Biochemist: The target is the Treponema 15 kDa lipoprotein: MVKRGRFALCLAVLLGACSFSSIPNGTYRATYQDFDENGWKDFLEVTFDGGKMVQVVYDYQHKEGRFKSQDADYHRVMYASSGIGPEKAFRELADALLEKGNPEMVDVVTGATVSSQSFRRLGRALLQSARRGEKEAIISR

The starting binder is a nanobody, numbered sequentially: QLQLVESGGGLVQAGGSMRLSCAASRNIGSYVVGWHRQAPGKQRELVAKIYATSTAYADSVKGRFTISRDNTKNTVYLQMNSLKVEDTAVYYCAAQPNAGEAVYWGQGTQVTVSS

Predicted complex (target, then binder):
Amino acid sequence: MVKRGRFALCLAVLLGACSFSSIPNGTYRATYQDFDENGWKDFLEVTFDGGKMVQVVYDYQHKEGRFKSQDADYHRVMYASSGIGPEKAFRELADALLEKGNPEMVDVVTGATVSSQSFRRLGRALLQSARRGEKEAIISR
Amino acid sequence: QLQLVESGGGLVQAGGSMRLSCAASRNIGSYVVGWHRQAPGKQRELVAKIYATSTAYADSVKGRFTISRDNTKNTVYLQMNSLKVEDTAVYYCAAQPNAGEAVYWGQGTQVTVSS
């Protein structure tokens, strides 16, 4: 039991009191295997640098290639019904994750409950994959 | 204010390769970033764009050009392979933070492809 000090230091470095510092630098992505019934799938991307999140992007891409946050028709309809457009809602989710570092701590964005729930689910999958060094997580709905 | 600085342009023979860099003065990882080009006497045209890791290309460059980004360096790249004389243009980096906001432009870098 002579080397507990060195073992405890190596253990803290190796076992994951520093687990976010063990995530290789780079950008990690989580998304769904299939498009939803309207041809959209959401994705979450997180960039890690030195074990910290430095960038978060959350959006939907249509099977035709367009992004939901940039779709003026979708914005008009969503804003009229919910009081918030997709660009702002997705930005709020992404900024909250960047600030908190934990997808389970990201609150529901009012008017975007479905996206908020999906965001947290993708966040869990992304972190699980990133801890394994895997750049992409693809999950089922 | 966001500043974009392009580099890597110059003279290259047809069939050659060149990589352009667009360095941003701050984080642009959530921006839509694109490379545009303007040949003499022509309108500026989109060449490639990237948002997150999603990419799109003009038909004239598909299979030859690759856009990529490194968010840890606030830099977007355009790798140009199998260059043609018709690729000769001033290449501009452009970044837009959100739909409806102004687009930020770099000053441009000249690419000249000689036959």
């Amino acid at each position: 039991m002579v080397k507990r000090g060195r073992f405890a230091l190596c253990l803290a470095v190796l076992l994951g009191a520093c687990s976010f510092s063990s995530i290789p630098n780079g950008t990690y992505r989580a998304t769904y295997q299939d498009f939803d019934e309207n041809g959209w799938k959401d994705f979450l991307e997180v960039t890690f640098d030195g074990g910290k999140m430095v960038q978060v992007v959350y959006d939907y891409q249509h099977k035709e290639g367009r992004f939901k946050s940039q779709d003026a028709d979708y914005h008009r309809v969503m804003y009229a019904s919910s009081g918030i457009g997709p660009e702002k809602a997705f930005r709020e989710l992404a900024d909250a994750l960047l600030e908190k570092g934990n997808p389970e701590m990201v609150d529901v964005v009012t008017g975007a409950t479905v996206s908020s729930q999906s965001f947290r689910r993708l966040g869990r999958a992304l972190l699980q994959s990133a801890r394994r060094g895997e750049k992409e997580a693809i999950i089922s709905r | 204010q966001l500043q974009l600085v392009e580099s890597g342009g110059g003279l290259v023979q047809a069939g050659g390769s060149m990589r352009l860099s667009c360095a941003a003065s701050r984080n642009i990882g959530s921006y839509v970033v694109g490379w545009h080009r303007q040949a003499p006497g022509k309108q500026r045209e989109l060449v490639a764009k990237i948002y997150a890791t999603s990419t799109a290309y003009a038909d004239s460059v598909k299979g030859r050009f690759t856009i990529s980004r490194d968010n840890t360096k606030n830099t977007v790249y355009l790798q140009m392979n199998s260059l043609k004389v018709e690729d000769t243009a001033v290449y501009y980096c452009a970044a837009q933070p959100n739909a409806g906001e102004a687009v930020y432009w770099g000053q441009g870098t000249q690419v000249t492809v000689s036959s």

Structural biologist: All the structures and binding effects we discuss are predicted, not measured.

Biochemist: The first trial is S30->M, in the binder's CDR1. Should it bind worse than the start?

Structural biologist: S30 has no contacts to compare, since the start lacks a reliable pose. No, predicted binding is far better, and this becomes the working design. M30 nestles against target V57, Y58, F90, R91 and A94, probably anchoring the binder on a largely hydrophobic patch.

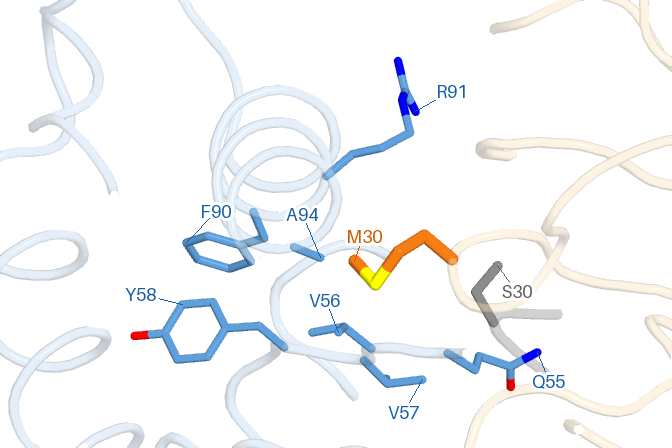
S30->M near target V57, Y58, F90, R91 and A94, with the old side chain gray, the new orange and target residues blue. Here and below, any dashes link polar atoms that lie close in one sampled model; a bond that most other predictions lack is treated as absent in the text.

Biochemist: After Y31->W, next door, does binding go down?

Structural biologist: Y31 has no steady target contact. Yes, predicted binding drops. Tryptophan finds no partner either, while binder N27 loses target L98 and binder A52 loses target F67. The larger ring may shift the fit.

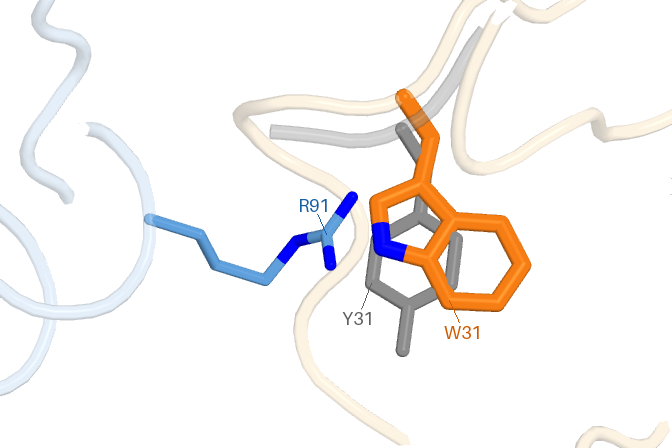
Y31->W beside target R91.

Biochemist: Is P97->Y, in CDR3, bad news?

Structural biologist: P97 grazes target Q70 and R91. Yes, modelled binding suffers. Tyrosine rests on R91 and binder N71 gains a hydrogen bond to target T27, but binder A52 loses target F67, perhaps because the added bulk tilts the binder.

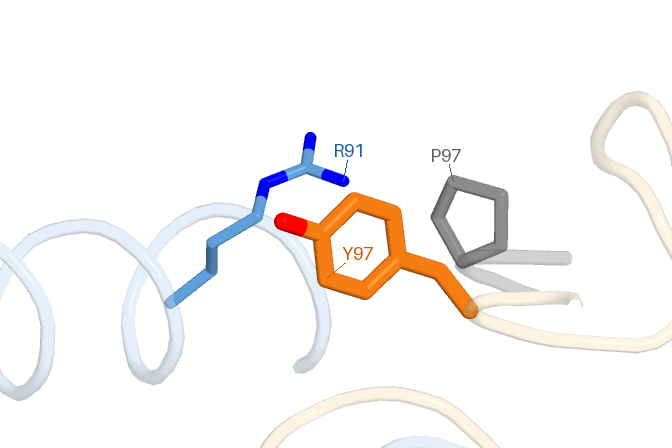
P97->Y beside target R91.

Biochemist: Which way, if any, would A52->Y in CDR2 move binding?

Structural biologist: A52 lies against target F67. Predicted binding moves upward, so the edit stays. Y52 keeps F67, adds target F43, E45 and V57, and hydrogen-bonds to R29 and E45. Its ring and hydroxyl seem to suit this mix of greasy and charged groups. Among other shifts, binder N27 gains a hydrogen bond to the target's V56 backbone and binder Y31 meets target R91, while binder S54 eases off F67.

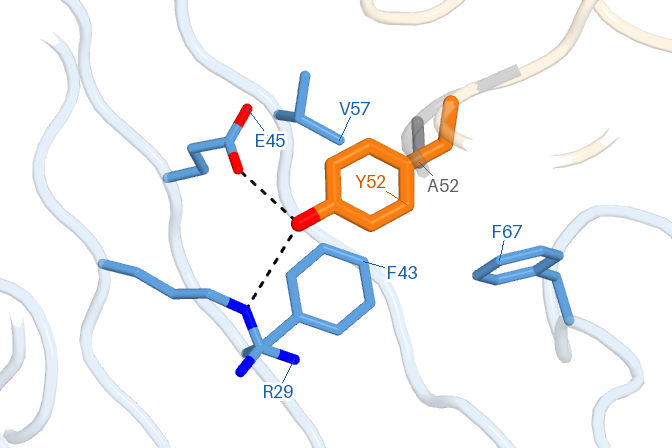
A52->Y among target R29, F43, E45, V57 and F67.

Biochemist: Should S54->M, also in CDR2, bind worse than the working design?

Structural biologist: S54 now only brushes target F67. Yes, far worse in the prediction, with no dependable pose. Methionine may be too large here, though there are no contacts to confirm that.

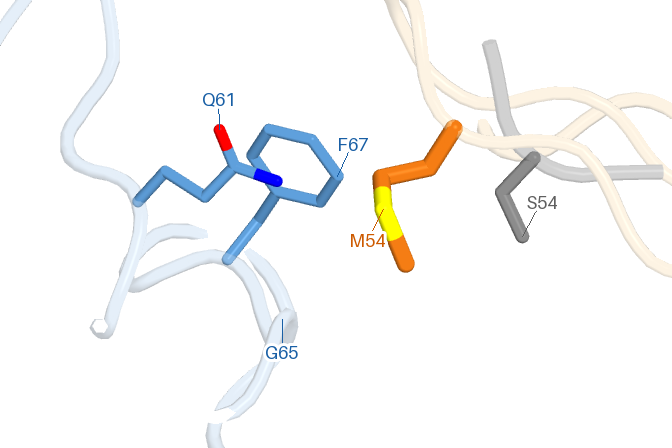
S54->M near target Q61, G65 and F67.

Biochemist: Does binding fall with S54->V?

Structural biologist: Again we start from serine's light touch on target F67. Yes, computed binding falls steeply. Valine sits against F67, but binder N27, N74 and P97 lose hydrogen bonds to target V56, Q55 and Q70, respectively. Both replacements suggest this position needs something small and polar.

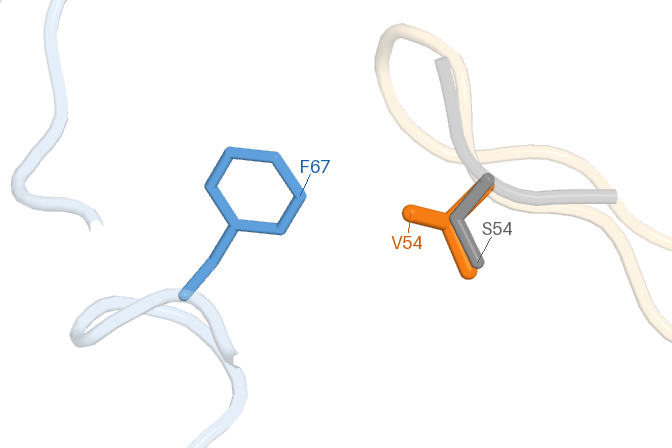
S54->V beside target F67.

Biochemist: Is the reversal, M30->S, bad news?

Structural biologist: M30 contacts target V57, Y58, F90, R91 and A94. Yes, predicted binding suffers badly. No reliable pose remains even with binder Y52 present, which supports methionine's role as an anchor.

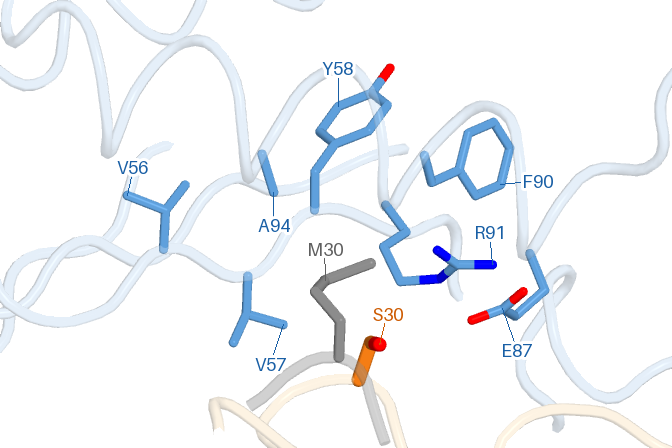
M30->S near target V57, Y58, F90, R91 and A94.

Biochemist: Where would Y51->N, in CDR2, take binding?

Structural biologist: Y51 hydrogen-bonds to target D59 and S69 and leans on F67 and Q70. Modelled binding goes sharply downward, and the pose becomes uncertain. Asparagine is probably too short to span those partners.

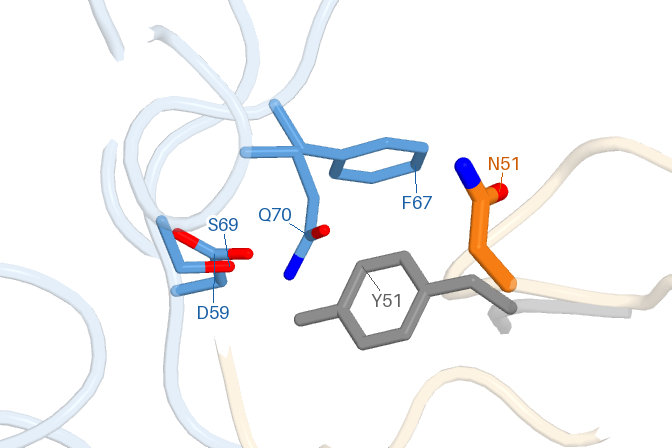
Y51->N laid onto the earlier design's pose, with target D59, F67, S69 and Q70.

Biochemist: Should the N98->H variant, in CDR3, bind worse?

Structural biologist: N98 rests against target E87. No, it is predicted to bind about the same, so asparagine stays. Histidine keeps that contact and apparently adds little.

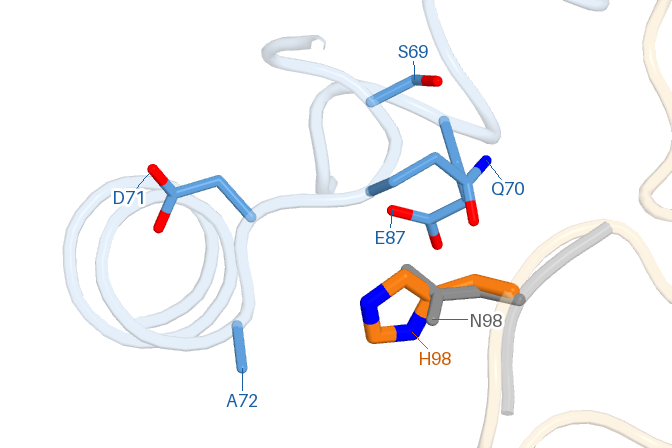
N98->H near target S69, Q70 and E87.

Biochemist: After P97->S, does binding go down?

Structural biologist: P97 now lies against target R91, and its backbone hydrogen-bonds to target Q70. No, predicted binding goes up instead, and we carry the edit forward. Serine only skims target E87 and R91, but the backbone of binder N98 gains a hydrogen bond to E87. Removing proline's constraint may let the loop settle better.

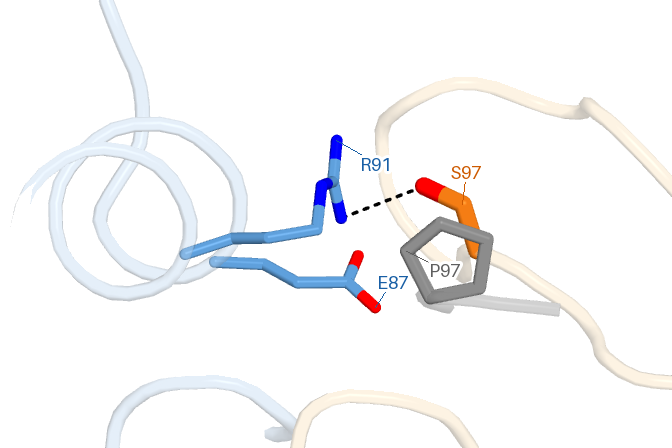
P97->S near target E87 and R91.

Biochemist: Is the neighboring Q96->F bad news?

Structural biologist: Q96 hardly reaches target E87. No, the prediction is neutral, and glutamine stays. Binder N98 gains a hydrogen bond to target Q70, but phenylalanine remains peripheral, seemingly with little to grip.

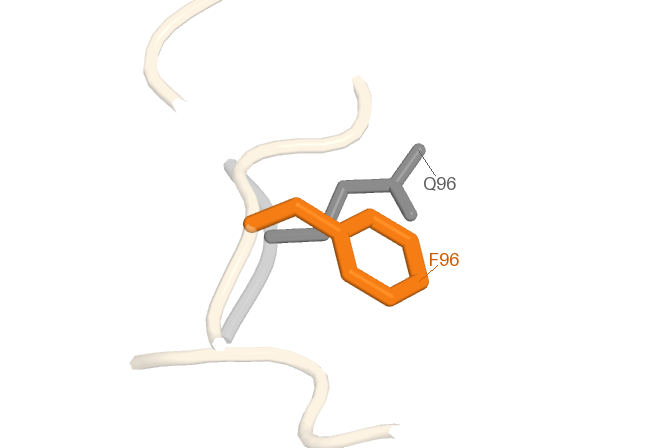
Q96->F, with no target residue close enough to draw.

Biochemist: In what direction would S97->G move binding?

Structural biologist: S97 skims target E87 and R91. Computed binding stays put, so we keep serine. Glycine grazes those and target Q70, while binder N74 and N98 lose hydrogen bonds to target V54 and E87. So the E87 bond alone probably doesn't explain serine's advantage over proline.

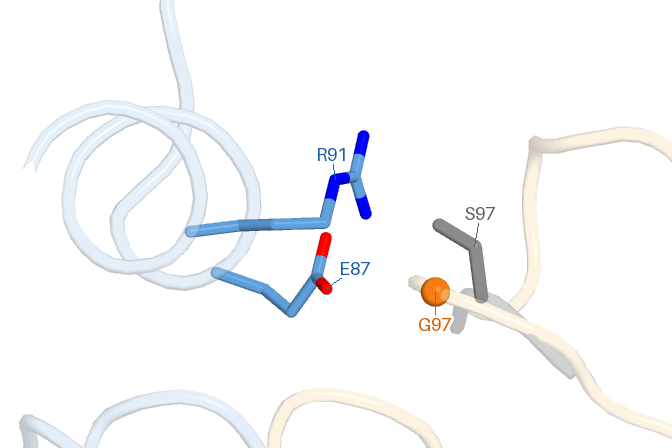
S97->G near target E87 and R91.

Biochemist: Should Y51->M bind worse than the working design?

Structural biologist: Y51 engages target D59, S69, F67 and Q70. Yes, it is expected to bind far worse. Methionine retains only Q70, binder Y52 switches from target E45 to D59, and binder N74 loses target V54. Hydrophobic bulk apparently cannot replace a ring tipped with a hydroxyl.

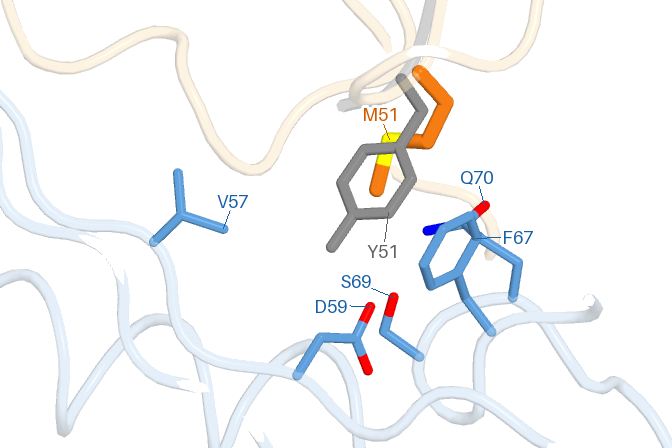
Y51->M among target V57, D59, F67, S69 and Q70.

Biochemist: Does binding drop after N27->F, in CDR1?

Structural biologist: N27 touches target Q55 and L98 and hydrogen-bonds to the V56 backbone. Yes, predicted binding drops. Phenylalanine lies against target V54 and L98, but its side chain cannot make that bond. Binder N74 also loses its bond to V54. A new one from the binder's G29 backbone to target Q55 seems insufficient compensation.

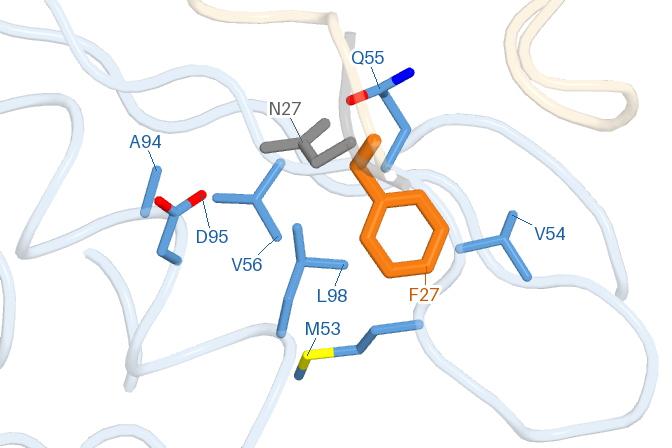
N27->F near target V54, Q55, V56 and L98.

Biochemist: Is Y51->N bad news now that the binder carries S97?

Structural biologist: Y51 still bonds to target D59 and S69 and contacts F67 and Q70. Yes, modelled binding suffers severely, again without a trustworthy pose. The CDR3 edit doesn't appear to lessen the need for tyrosine.

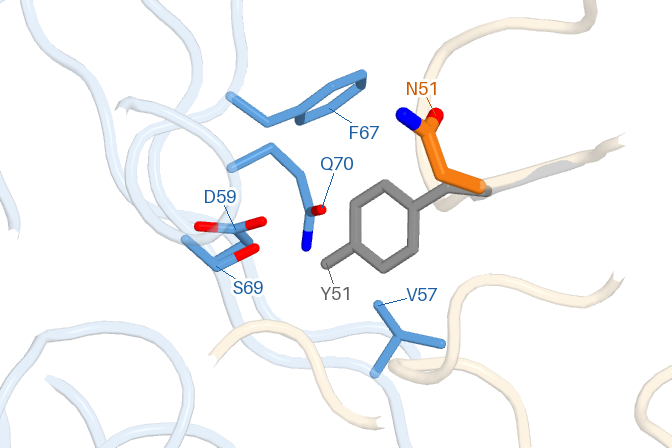
Y51->N laid onto the earlier design's pose, with target V57, D59, F67, S69 and Q70.

Biochemist: Which way would Y31->G move binding?

Structural biologist: Y31 now rests on target R91. Predicted binding moves far downward. Glycine makes no steady contact, and binder N74 and N98 lose their bonds to target V54 and E87. Removing the ring probably costs packing and loosens CDR1.

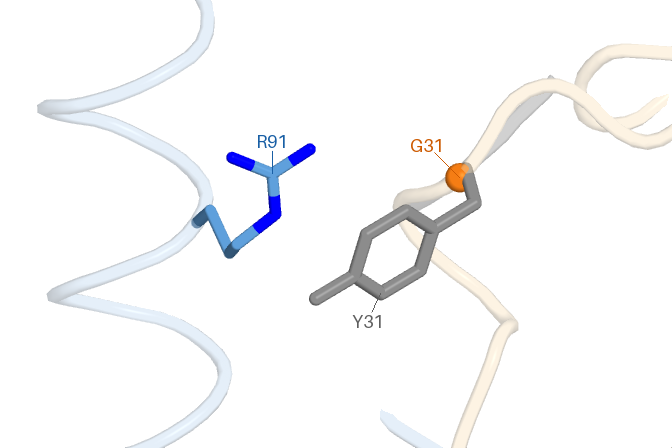
Y31->G beside target R91.

Biochemist: Should Y31->E bind worse than the working design?

Structural biologist: It replaces the same ring on target R91. Yes, the prediction is worse. Glutamate forms a salt bridge with R91, but binder Y51 loses its bond to target S69, and binder Y52 loses its bond to target E45 and contact with V57. Pairing the charges seems not to repay the disturbance to CDR2.

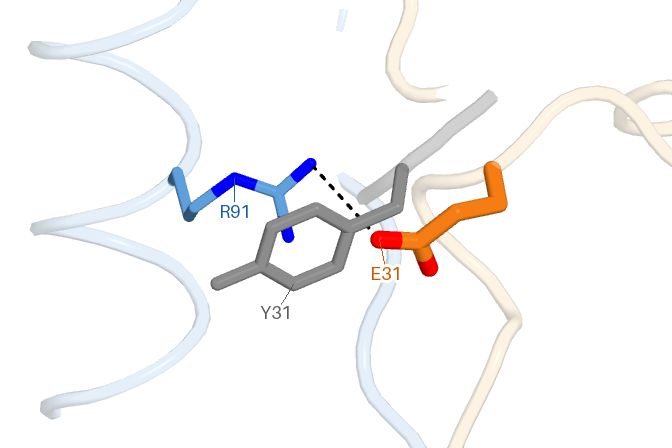
Y31->E beside target R91.

Biochemist: After S97->T, does binding go down?

Structural biologist: S97 lightly touches target E87 and R91. No, computed binding stays level, and serine remains. Threonine sits against E87 while binder N98 loses its backbone bond there, possibly an even trade.

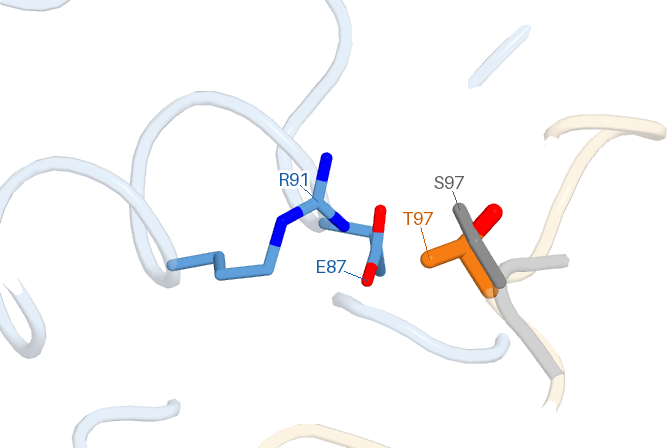
S97->T near target E87 and R91.

Biochemist: Which design comes out best overall?

Structural biologist: S30->M + A52->Y + P97->S, with a confidently modelled interface and far better predicted binding than the start: QLQLVESGGGLVQAGGSMRLSCAASRNIGMYVVGWHRQAPGKQRELVAKIYYTSTAYADSVKGRFTISRDNTKNTVYLQMNSLKVEDTAVYYCAAQSNAGEAVYWGQGTQVTVSS

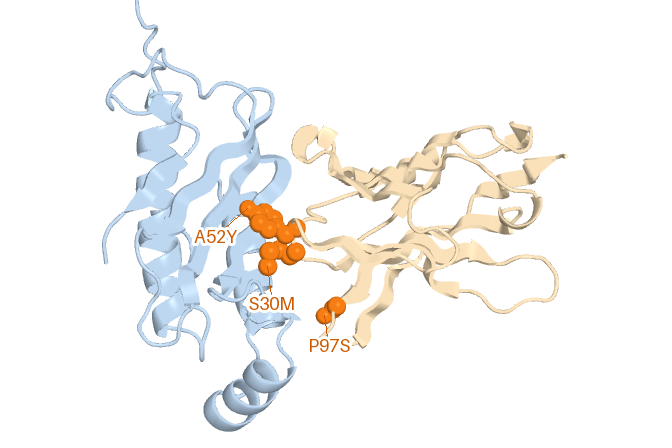
The final complex, with the target pale blue, the binder pale orange and side chains that differ from the start as orange spheres.

Biochemist: What does this target want from a binder?

Structural biologist: The predictions favor a hydrophobic anchor, methionine, at binder position 30, against the target patch around Y58 and F90. They favor tyrosines at binder positions 51 and 52, whose rings meet target F67 while hydrogen bonds reach target D59, S69, R29 and E45. Binder position 31 does best with tyrosine against target R91, and position 27 with asparagine bonding to the target backbone.

The binder's framework also makes contacts, though no edit tests them: R69 forms a salt bridge with target E45, N71 and T72 touch target T47, and N74 bonds to target V54 and Q55.

In CDR3, the predictions favor serine, glycine or threonine at 97 over proline or tyrosine, while 96 and 98 tolerate the replacements tried. They argue against larger hydrophobic side chains at binder position 54, against giving up the binder's M30, Y31 or Y51, and against gaining a local contact at the expense of hydrogen bonds across the interface.